# Fitting a nanobody to an acidic, aromatic helix surface

How does a binder grip a surface that is both acidic and greasy? The target here, a DUF2132 domain-containing protein, poses that problem. Its site is mostly helical, and glutamates stand among valines and large aromatic residues, with a glycine at a break in the helices. The acids call for positive charge or hydrogen bonds, the aromatics call for close packing, and exposed backbone groups want polar partners. One side chain can rarely serve all three.

The binder is a nanobody, which reaches the site with its three CDR loops. Everything said here about structure and binding is computed; none of it has been measured.

Target sequence: MPEFRSKDPLHGVTLERILVELVEFYGWEELARRVNVRVFQHDPTVPSGLKFLRKTPWAREKVEQLYRHMLREHPR

Starting nanobody sequence: QVQLVESGGGLVQAGGSLRLSCAASGRTSSLNRMGWFRQAPGKEREFVAAINLNVGRTYYADSVKGRFTISRDNAKNTVYLQMNSLKPEDTAVYYCAAQKAGRPSVTSPDDYDYWGQGTQVTVSS

Modelled complex:
Amino acid sequence: MPEFRSKDPLHGVTLERILVELVEFYGWEELARRVNVRVFQHDPTVPSGLKFLRKTPWAREKVEQLYRHMLREHPR
Amino acid sequence: QVQLVESGGGLVQAGGSLRLSCAASGRTSSLNRMGWFRQAPGKEREFVAAINLNVGRTYYADSVKGRFTISRDNAKNTVYLQMNSLKPEDTAVYYCAAQKAGRPSVTSPDDYDYWGQGTQVTVSS
């Protein structure tokens, strides 16, 4: 791990927290539109979404990028 | 395109309880948070409580924490406000409100897209 990443908004943030905050802000419907994966489209839950994201690096990267975007557009 | 209908208001003695309900109909899949505001005569509309319909996170004004509980039944598109230990200061018109996804404020009335007609709650001393 790099020793200094104090300005990285993902430093110390779990994937679960990222997904929960995205769903709290966007809801499942809008989240599915922005990150086009089936797990977000059909009876989505945080546990099922996390299971998929942990196994699927490209989808995790999309979710992490969307979280960074959300923080930039809505600081704090 | 979304209609909100409140019920459960009325007259109650101080220390009593009431349960408010708000049923949403129409294009409810667009909703992300629902909650309650209240307005006493001569005062501005103030935030009471809200719940996120997707993750279940709840939010409360400091003045009601520990006394009021918000809950949801997503199958019925309905939220509930259980109001316990009521005080005369709780007397107000209570409005159900709902907001679409992507609204930054949970507590600002300006961020709520849909409103009910309001239901009167009167707490006598």
């Amino acid at each position: 791990m790099p020793e200094f990443r104090s300005k990285d908004p993902l430093h110390g943030v779990t994937l679960e927290r990222i997904l929960v905050e995205l769903v709290e802000f966007y809801g499942w419907e809008e989240l599915a539109r922005r990150v086009n994966v089936r797990v977000f489209q059909h009876d989505p839950t945080v546990p099922s979404g996390l299971k998929f994201l942990r196994k699927t690096p490209w989808a995790r990267e999309k979710v992490e990028q969307l979280y960074r975007h959300m923080l930039r557009e809505h600081p704090r | 395109q979304v209609q909100l209908v409140e019920s459960g208001g009325g007259l109650v003695q101080a220390g009593g309880s009431l349960r408010l309900s708000c049923a949403a109909s129409g294009r409810t899949s667009s909703l992300n948070r629902m909650g309650w505001f209240r307005q006493a005569p001569g005062k501005e509309r103030e935030f009471v409580a809200a719940i996120n319909l997707n993750v279940g996170r709840t939010y409360y004004a400091d003045s009601v924490k520990g006394r009021f509980t918000i809950s949801r039944d997503n199958a019925k598109n309905t939220v509930y406000l259980q109001m316990n230990s009521l005080k005369p200061e709780d007397t107000a018109v209570y409005y159900c409100a709902a907001q679409k996804a992507g609204r930054p404020s949970v507590t600002s009335p300006d961020d709520y897209d849909y409103w009910g007609q309001g239901t009167q709650v009167t707490v006598s001393s």

Residues are numbered sequentially along each chain as shown. In the starting model, the binder's Arg33 (CDR1) forms a salt bridge with the target's Glu24, and its Arg57 (CDR2) forms one with the target's Glu21. The binder's Asn32 and Asn52 hydrogen-bond to target backbone, and the backbone of its Gly102 (CDR3) pairs with that of the target's Phe25. This is the first working design.

## T107R

Thr107 lies in CDR3 and has no steady contact with the target. The mutation swaps a small polar side chain for a long, positively charged one. The design is expected to bind about as strongly as the working design, which stays in place. Arg107 finds no steady partner either. Its charge is probably too far from the target's acids to matter.

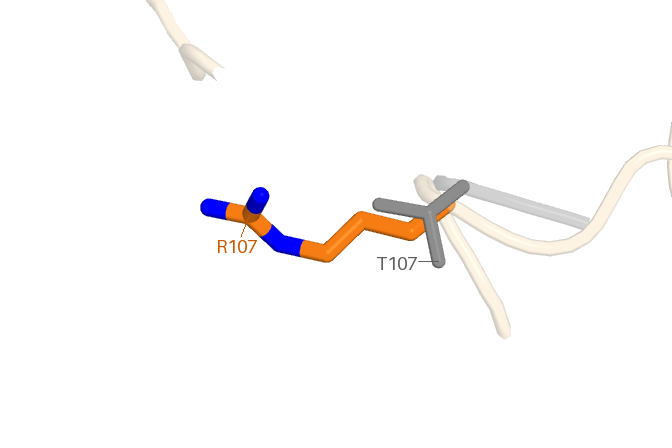
Close-up of T107R, with the old side chain in gray and the new one in orange; no target residue, which would be blue, is close enough to be drawn. Only one of the repeated predictions is pictured each time, with dashes for its possible hydrogen bonds; only those that persist from model to model count as bonds in the text.

## N32D/P104V

Two mutations come together. In CDR1, Asn32 uses its side chain to hydrogen-bond to the backbone of the target's Glu24 and Phe25, and it becomes aspartate. In CDR3, Pro104 lightly contacts the target's Phe25 and His74, and it becomes valine. The pair is expected to be a much weaker binder, so the working design is kept. The model offers no reliable placement for either new residue. Asp32 would bring negative charge to an already acidic surface, a plausible cause, but the two effects cannot be separated.

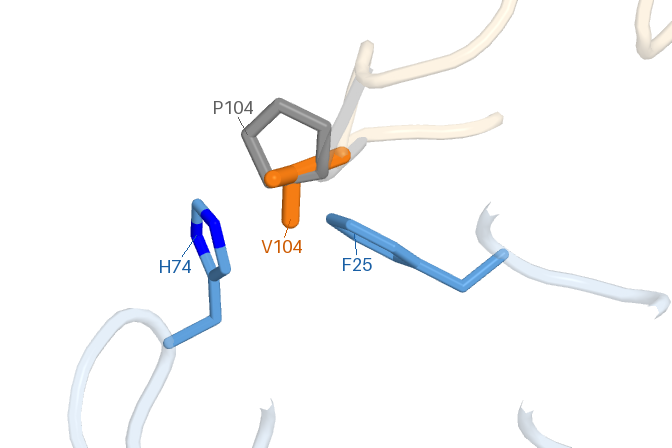
Close-up of P104V, laid onto the earlier design's pose, with the target's Phe25 and His74.

## R57N

Arg57, in CDR2, holds the target's Glu21 through a salt bridge. Asparagine is shorter and carries no charge. This design is expected to be a much weaker binder and is set aside. No trustworthy pose emerges for Asn57. A likely reason is that asparagine gives up the salt bridge without offering any greasy surface in exchange.

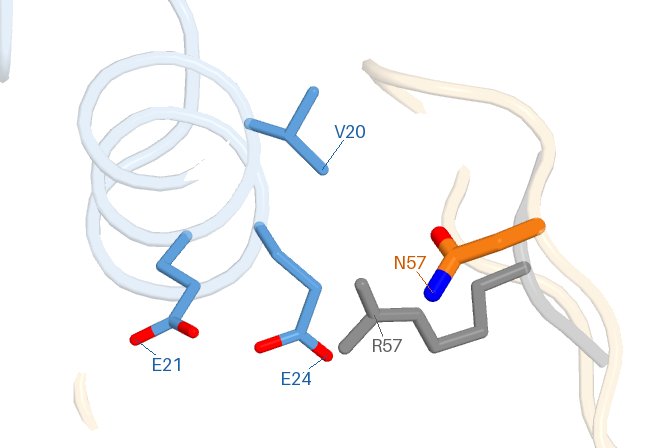
Close-up of R57N, with the target's Val20, Glu21 and Glu24.

## G102V

Gly102 sits in CDR3, where its backbone hydrogen-bonds to the backbone of the target's Phe25. Valine adds a branched side chain at that point. The result is expected to be a weaker binder, and the working design does not change. The backbone pairing survives, and Val102 also packs against the target's Phe25 and Tyr26. Elsewhere, though, Arg33 loses its salt bridge with the target's Glu24, Asn52 loses its hydrogen bond to that glutamate's side chain, and Arg57 switches from Glu21 to Glu24. Valine's bulk may be shifting the other loops.

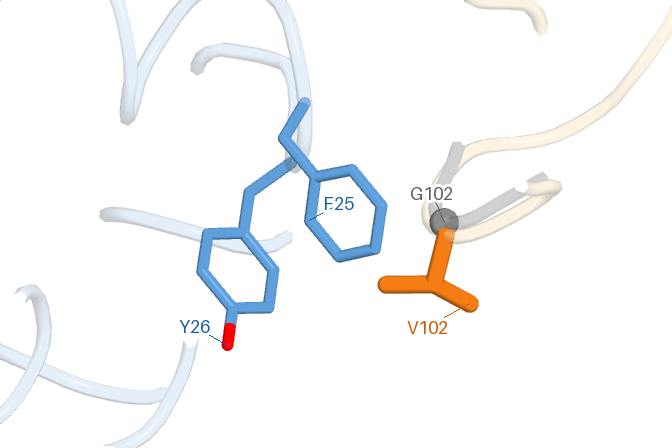
Close-up of G102V, with the target's Phe25 and Tyr26.

## N52Q

Asn52, in CDR2, is closely engaged with the target's Glu24: its side chain hydrogen-bonds to both the backbone and the side chain of that residue and packs against it. Glutamine keeps the same amide group on a chain one carbon longer. The prediction is a much weaker binder, and Asn52 stays. Gln52 has no dependable pose. Since the chemistry is otherwise the same, the added length is the probable problem.

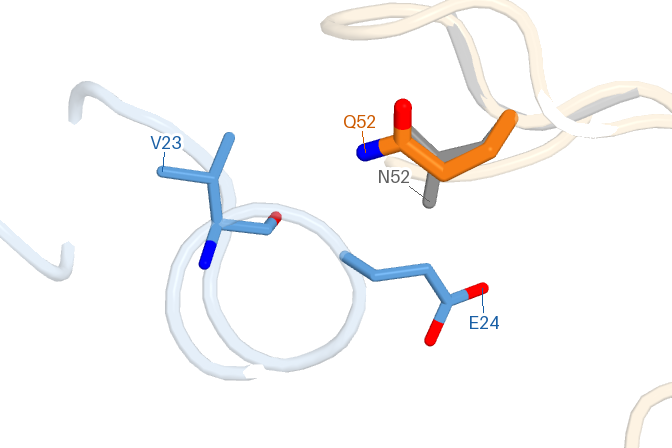
Close-up of N52Q, laid onto the earlier design's pose, with the target's Val23 and Glu24.

## N54H/R57I

Both mutations fall in CDR2. Asn54 packs against the target's Gly27 and Trp28 and becomes histidine; Arg57, with its salt bridge to the target's Glu21, becomes isoleucine. Together they are expected to make a stronger binder, and this becomes the working design. His54 still packs on Gly27 and Trp28 and now reaches the target's Val23 as well. Ile57 has only slight contact with the target's Val20 and Glu24, and the salt bridge is gone. The wider packing of the histidine ring may outweigh that loss, but the pair was modelled only as a pair, so neither mutation earns the credit alone.

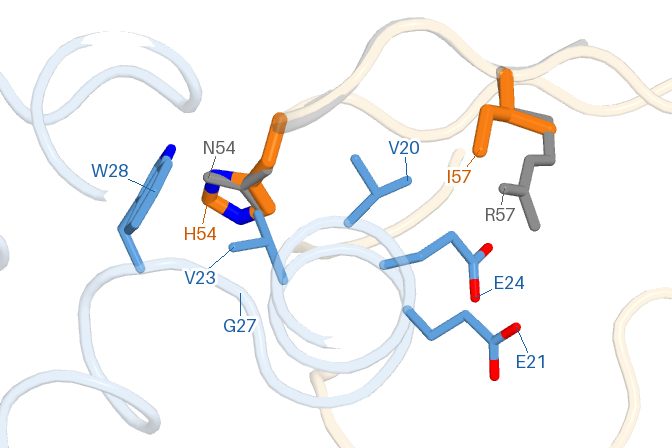
Close-up of N54H and R57I, with the target's Val20, Glu21, Val23, Glu24, Gly27 and Trp28.

## H54E/P104L

His54, now packed against the target's Val23, Gly27 and Trp28, becomes glutamate. In CDR3, Pro104, which makes light contact with the target's Phe25 and His74, becomes leucine. This double mutant is expected to be a much weaker binder, and the working design stands. Neither new side chain can be placed with confidence. A negative charge at position 54, close to the target's acids, is one possible cause, though leucine's share remains unknown.

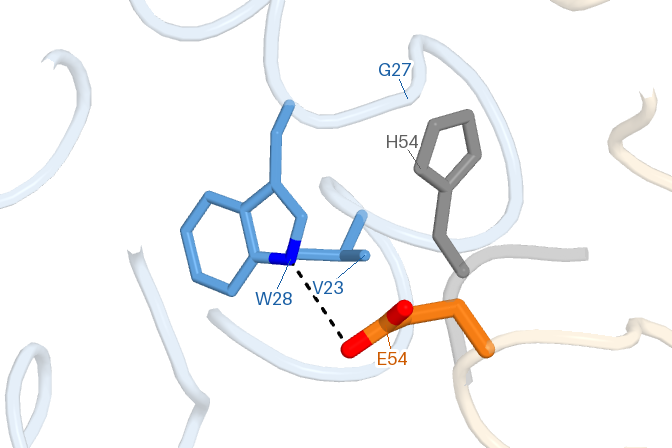
Close-up of H54E, with the target's Val23, Gly27 and Trp28.

## N32I/A101L

Asn32 (CDR1) hydrogen-bonds to the backbone of the target's Glu24 and Phe25, while Ala101 (CDR3) packs on the target's Tyr26. They become isoleucine and leucine, both larger and greasier. The design is expected to be a much weaker binder and is not carried forward. The model does not settle on a pose for either residue. Isoleucine's side chain cannot hydrogen-bond, so Asn32's polar contacts must go, but leucine's added bulk could be equally to blame.

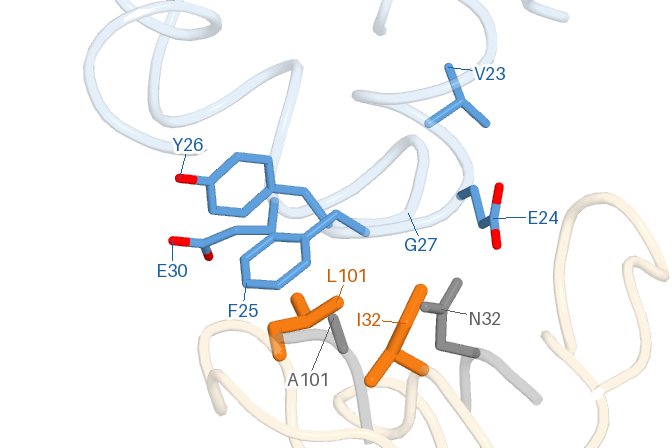
Close-up of N32I and A101L, with the target's Val23, Glu24, Phe25, Tyr26, Gly27 and Glu30.

## G102A

Gly102 still pairs, backbone to backbone, with the target's Phe25. Alanine adds a single methyl group. The change is expected to give a stronger binder, and Ala102 enters the working design. The backbone hydrogen bond remains, and the methyl packs against the target's Phe25 and Tyr26. Alanine seems small enough to add greasy contact without the bulk of valine, although G102V was modelled in an earlier version of the design.

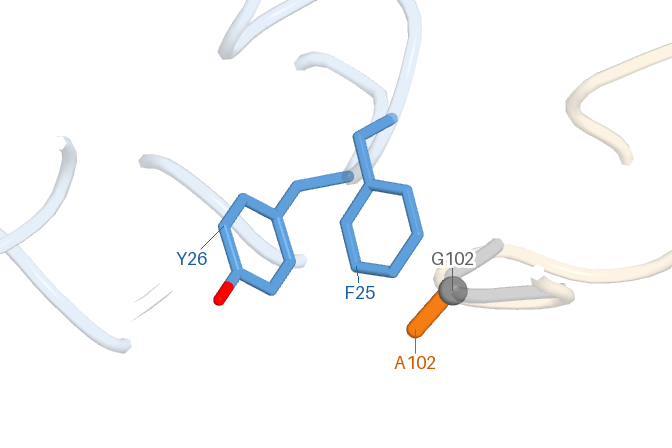
Close-up of G102A, with the target's Phe25 and Tyr26.

## A101R

Ala101, in CDR3, packs on the target's Tyr26, with the target's Glu29 and Glu30 nearby. Arginine brings length and positive charge. Even so, the design is expected to be a much weaker binder, and Ala101 stays. In the model, Arg101 does form a salt bridge with Glu29 and packs on Tyr26, Glu29 and Glu30. These contacts look favorable and do not explain the drop; the cost of fitting so large a side chain here may be hidden from them.

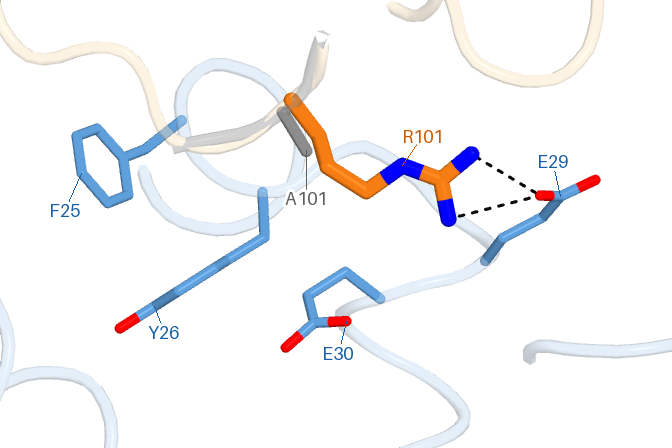
Close-up of A101R, with the target's Phe25, Tyr26, Glu29 and Glu30.

## P104F

Pro104 lightly contacts the target's Phe25 and His74. Phenylalanine offers a large aromatic ring instead. This is expected to be a weaker binder, so proline remains. Phe104 packs on His74 but no longer has contact with Phe25. The listed contacts do not account clearly for the loss; they show only that more aromatic surface at this position is not enough.

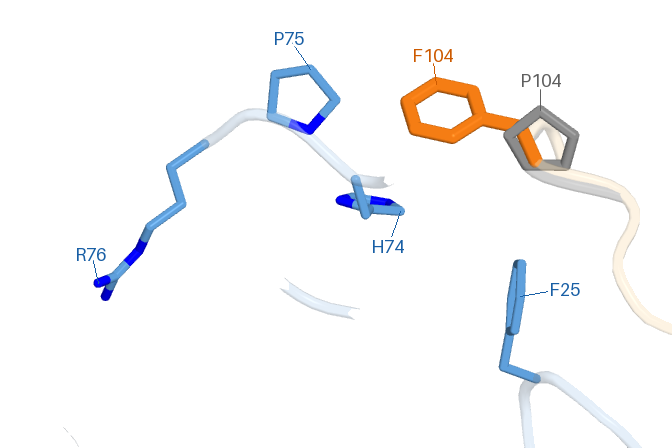
Close-up of P104F, with the target's Phe25, His74, Pro75 and Arg76.

## H54E

Here the glutamate is modelled without a partner mutation. His54 packs on the target's Val23, Gly27 and Trp28. With Glu54, the design is expected to be a much weaker binder, and the histidine is kept. Glu54 still packs on Val23 and Trp28 but loses Gly27. Much of the packing survives, so the likelier cause is negative charge brought close to an acidic surface.

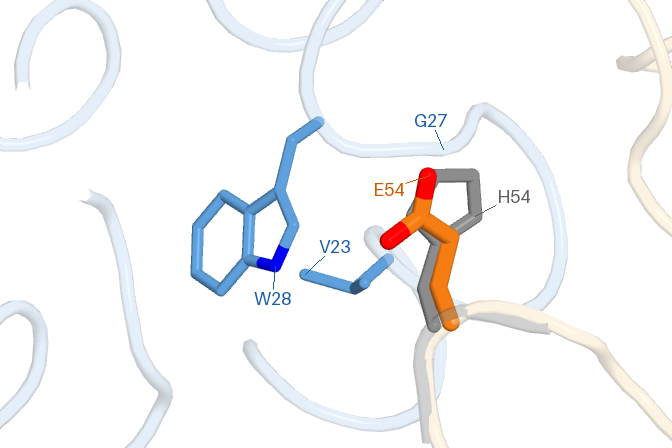
Close-up of H54E, with the target's Val23, Gly27 and Trp28.

## R33L

Arg33, in CDR1, forms a salt bridge with the target's Glu24. Leucine is greasy and uncharged. The mutant is expected to be a much weaker binder, and the working design keeps its arginine. No credible pose is found for Leu33. The simplest reading is that Glu24 loses its oppositely charged partner.

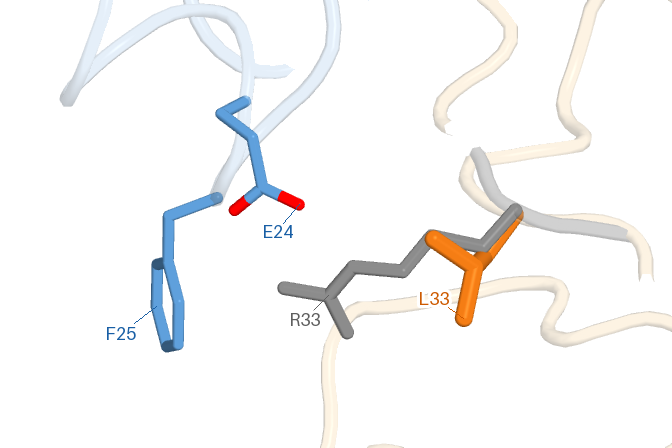
Close-up of R33L, laid onto the earlier design's pose, with the target's Glu24 and Phe25.

## S29N

Ser29, in CDR1, has only marginal contact with the target's Glu29. Asparagine is somewhat larger and still polar. Predicted binding is essentially unchanged, and serine stays. Asn29 makes the same marginal contact, which probably explains why little changes.

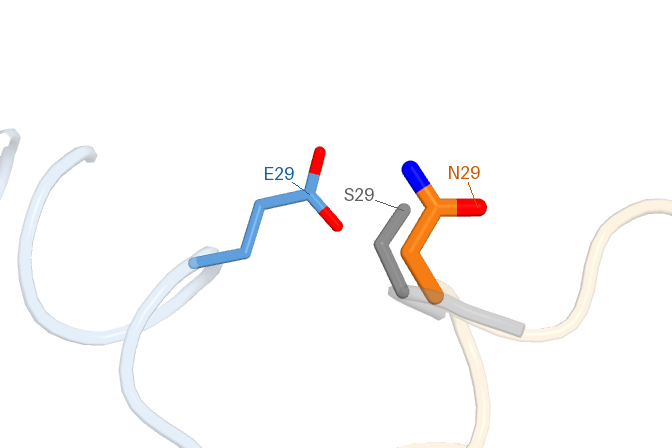
Close-up of S29N, with the target's Glu29.

## H54F

His54 packs on the target's Val23, Gly27 and Trp28. Phenylalanine keeps an aromatic ring but drops the polar nitrogens. It is expected to be a weaker binder, so histidine holds its place. Phe54 still packs on Gly27 and Trp28 but loses Val23, and that lost contact may account for the decline.

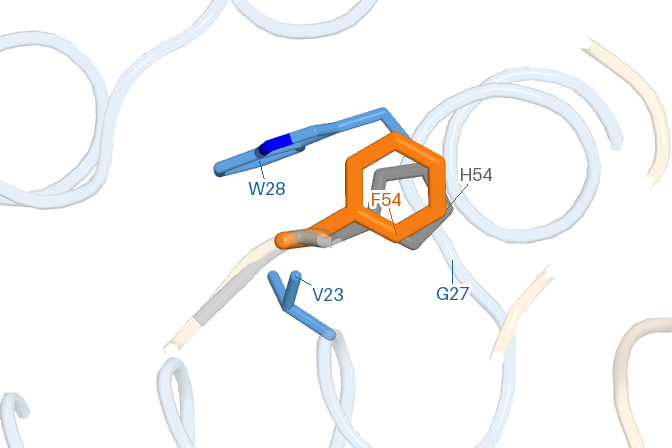
Close-up of H54F, with the target's Val23, Gly27 and Trp28.

## R103V

Arg103, in CDR3, has slight contact with the target's Phe25 and no salt bridge. Valine removes its charge and much of its length. The design is expected to match the working design in strength, and Arg103 is retained. Val103 has the same slight contact, while Ile57 now packs on the target's Glu24 and Pro104 on the target's His74. An arginine without an acidic partner probably contributes little, and the added packing brings no clear predicted gain.

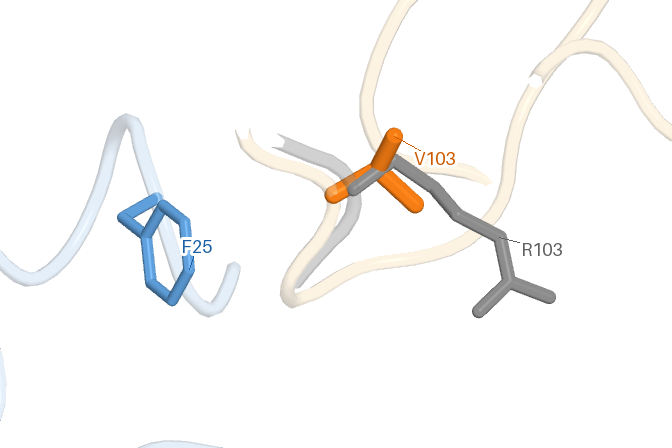
Close-up of R103V, with the target's Phe25.

## A101G

Ala101 packs on the target's Tyr26. Glycine removes its methyl group, leaving no side chain to pack. The design is expected to be a stronger binder, and Gly101 joins the working design. The residue itself now has only faint contact with the target's Phe25 and Tyr26, and Ala102 no longer packs on Phe25. In CDR1, however, Ser29 gains a hydrogen bond to the target's Glu29, Asn32 packs on Gly27, and Arg33 adds a hydrogen bond to the backbone of Glu24. Less bulk in CDR3 may let CDR1 settle better.

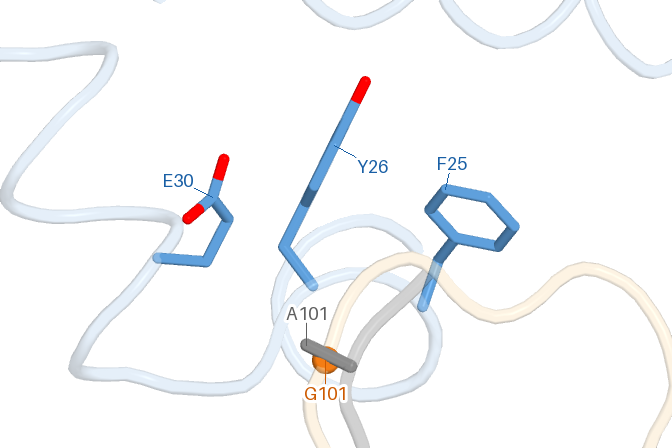
Close-up of A101G, with the target's Phe25, Tyr26 and Glu30.

## S29M

Ser29 now hydrogen-bonds to the target's Glu29. Methionine is longer, greasy and unable to replace that bond. Still, the design is expected to bind about as well as before, and serine stays. Met29 has only slight contact with Glu29. The lost hydrogen bond was probably worth little.

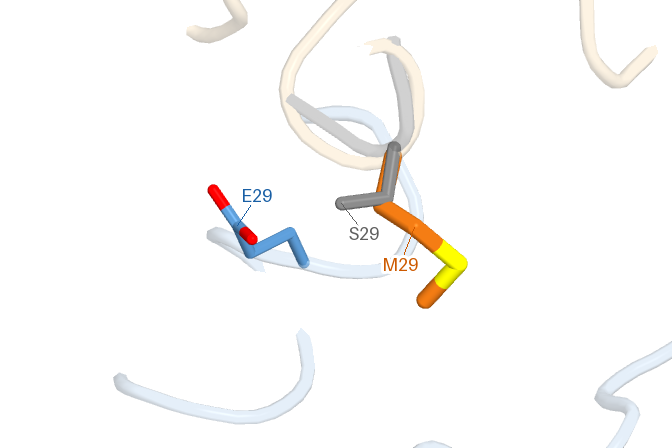
Close-up of S29M, with the target's Glu29.

## G101Y

Gly101 has faint contact with the target's Phe25 and Tyr26. Tyrosine puts a large aromatic ring there. This design is expected to be a much weaker binder, and glycine remains. Tyr101 packs on Tyr26, and Ala102 regains Phe25. In CDR1, though, Arg27 loses a salt bridge with the target's Glu29, Asn32 loses its packing on Gly27, and Arg33 loses its hydrogen bond to the backbone of Glu24. The ring's bulk is the likely cause.

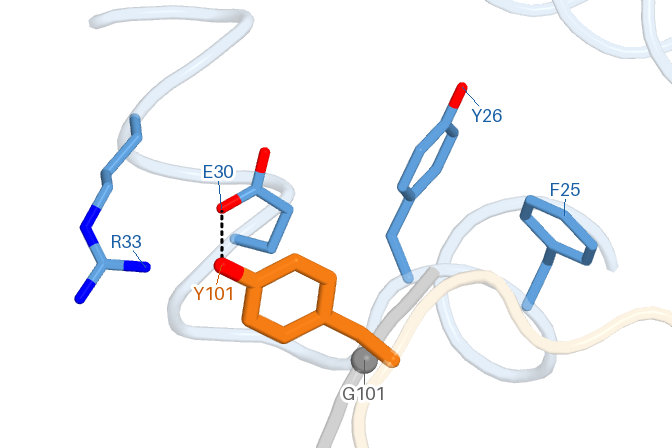
Close-up of G101Y, with the target's Phe25, Tyr26, Glu30 and Arg33.

## The final design

The best design carries N54H/R57I/A101G/G102A and is expected to be a much stronger binder than the starting nanobody.

Final nanobody sequence: QVQLVESGGGLVQAGGSLRLSCAASGRTSSLNRMGWFRQAPGKEREFVAAINLHVGITYYADSVKGRFTISRDNAKNTVYLQMNSLKPEDTAVYYCAAQKGARPSVTSPDDYDYWGQGTQVTVSS

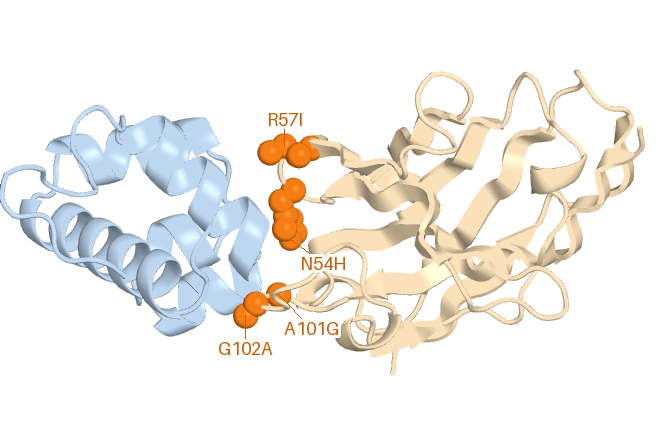
The whole final complex, with the target in pale blue, the binder in pale orange and the side chains that differ from the start as orange spheres.

## What this target wants from a binder

The predictions favor a polar center aimed at the target's Glu24. Position 33 needs arginine's positive charge, and position 52 needs an amide of asparagine's length. Asn32 also appears valuable for its hydrogen bonds to target backbone, but both of its replacements came with a second mutation, so that lesson is less certain.

Around this center, shape matters. Position 54 favors histidine, which packs on Val23, Gly27 and Trp28; phenylalanine is predicted to be weaker and glutamate much weaker. Isoleucine is accepted at position 57 alongside His54, whereas asparagine fails there in the starting design. Isoleucine's own contribution is unresolved.

In CDR3, small residues are favored: glycine at 101, and alanine at 102, where the backbone pairs with Phe25. Proline is the safer choice at 104. Positions 29, 103 and 107 tolerate the changes modelled and offer little predicted gain.

The main things to avoid are negative charge at position 54 and bulk at position 101. A new salt bridge or aromatic contact is no guarantee of a better binder: Arg101 and Tyr101 each gain contacts of their own, yet both are predicted to bind much more weakly.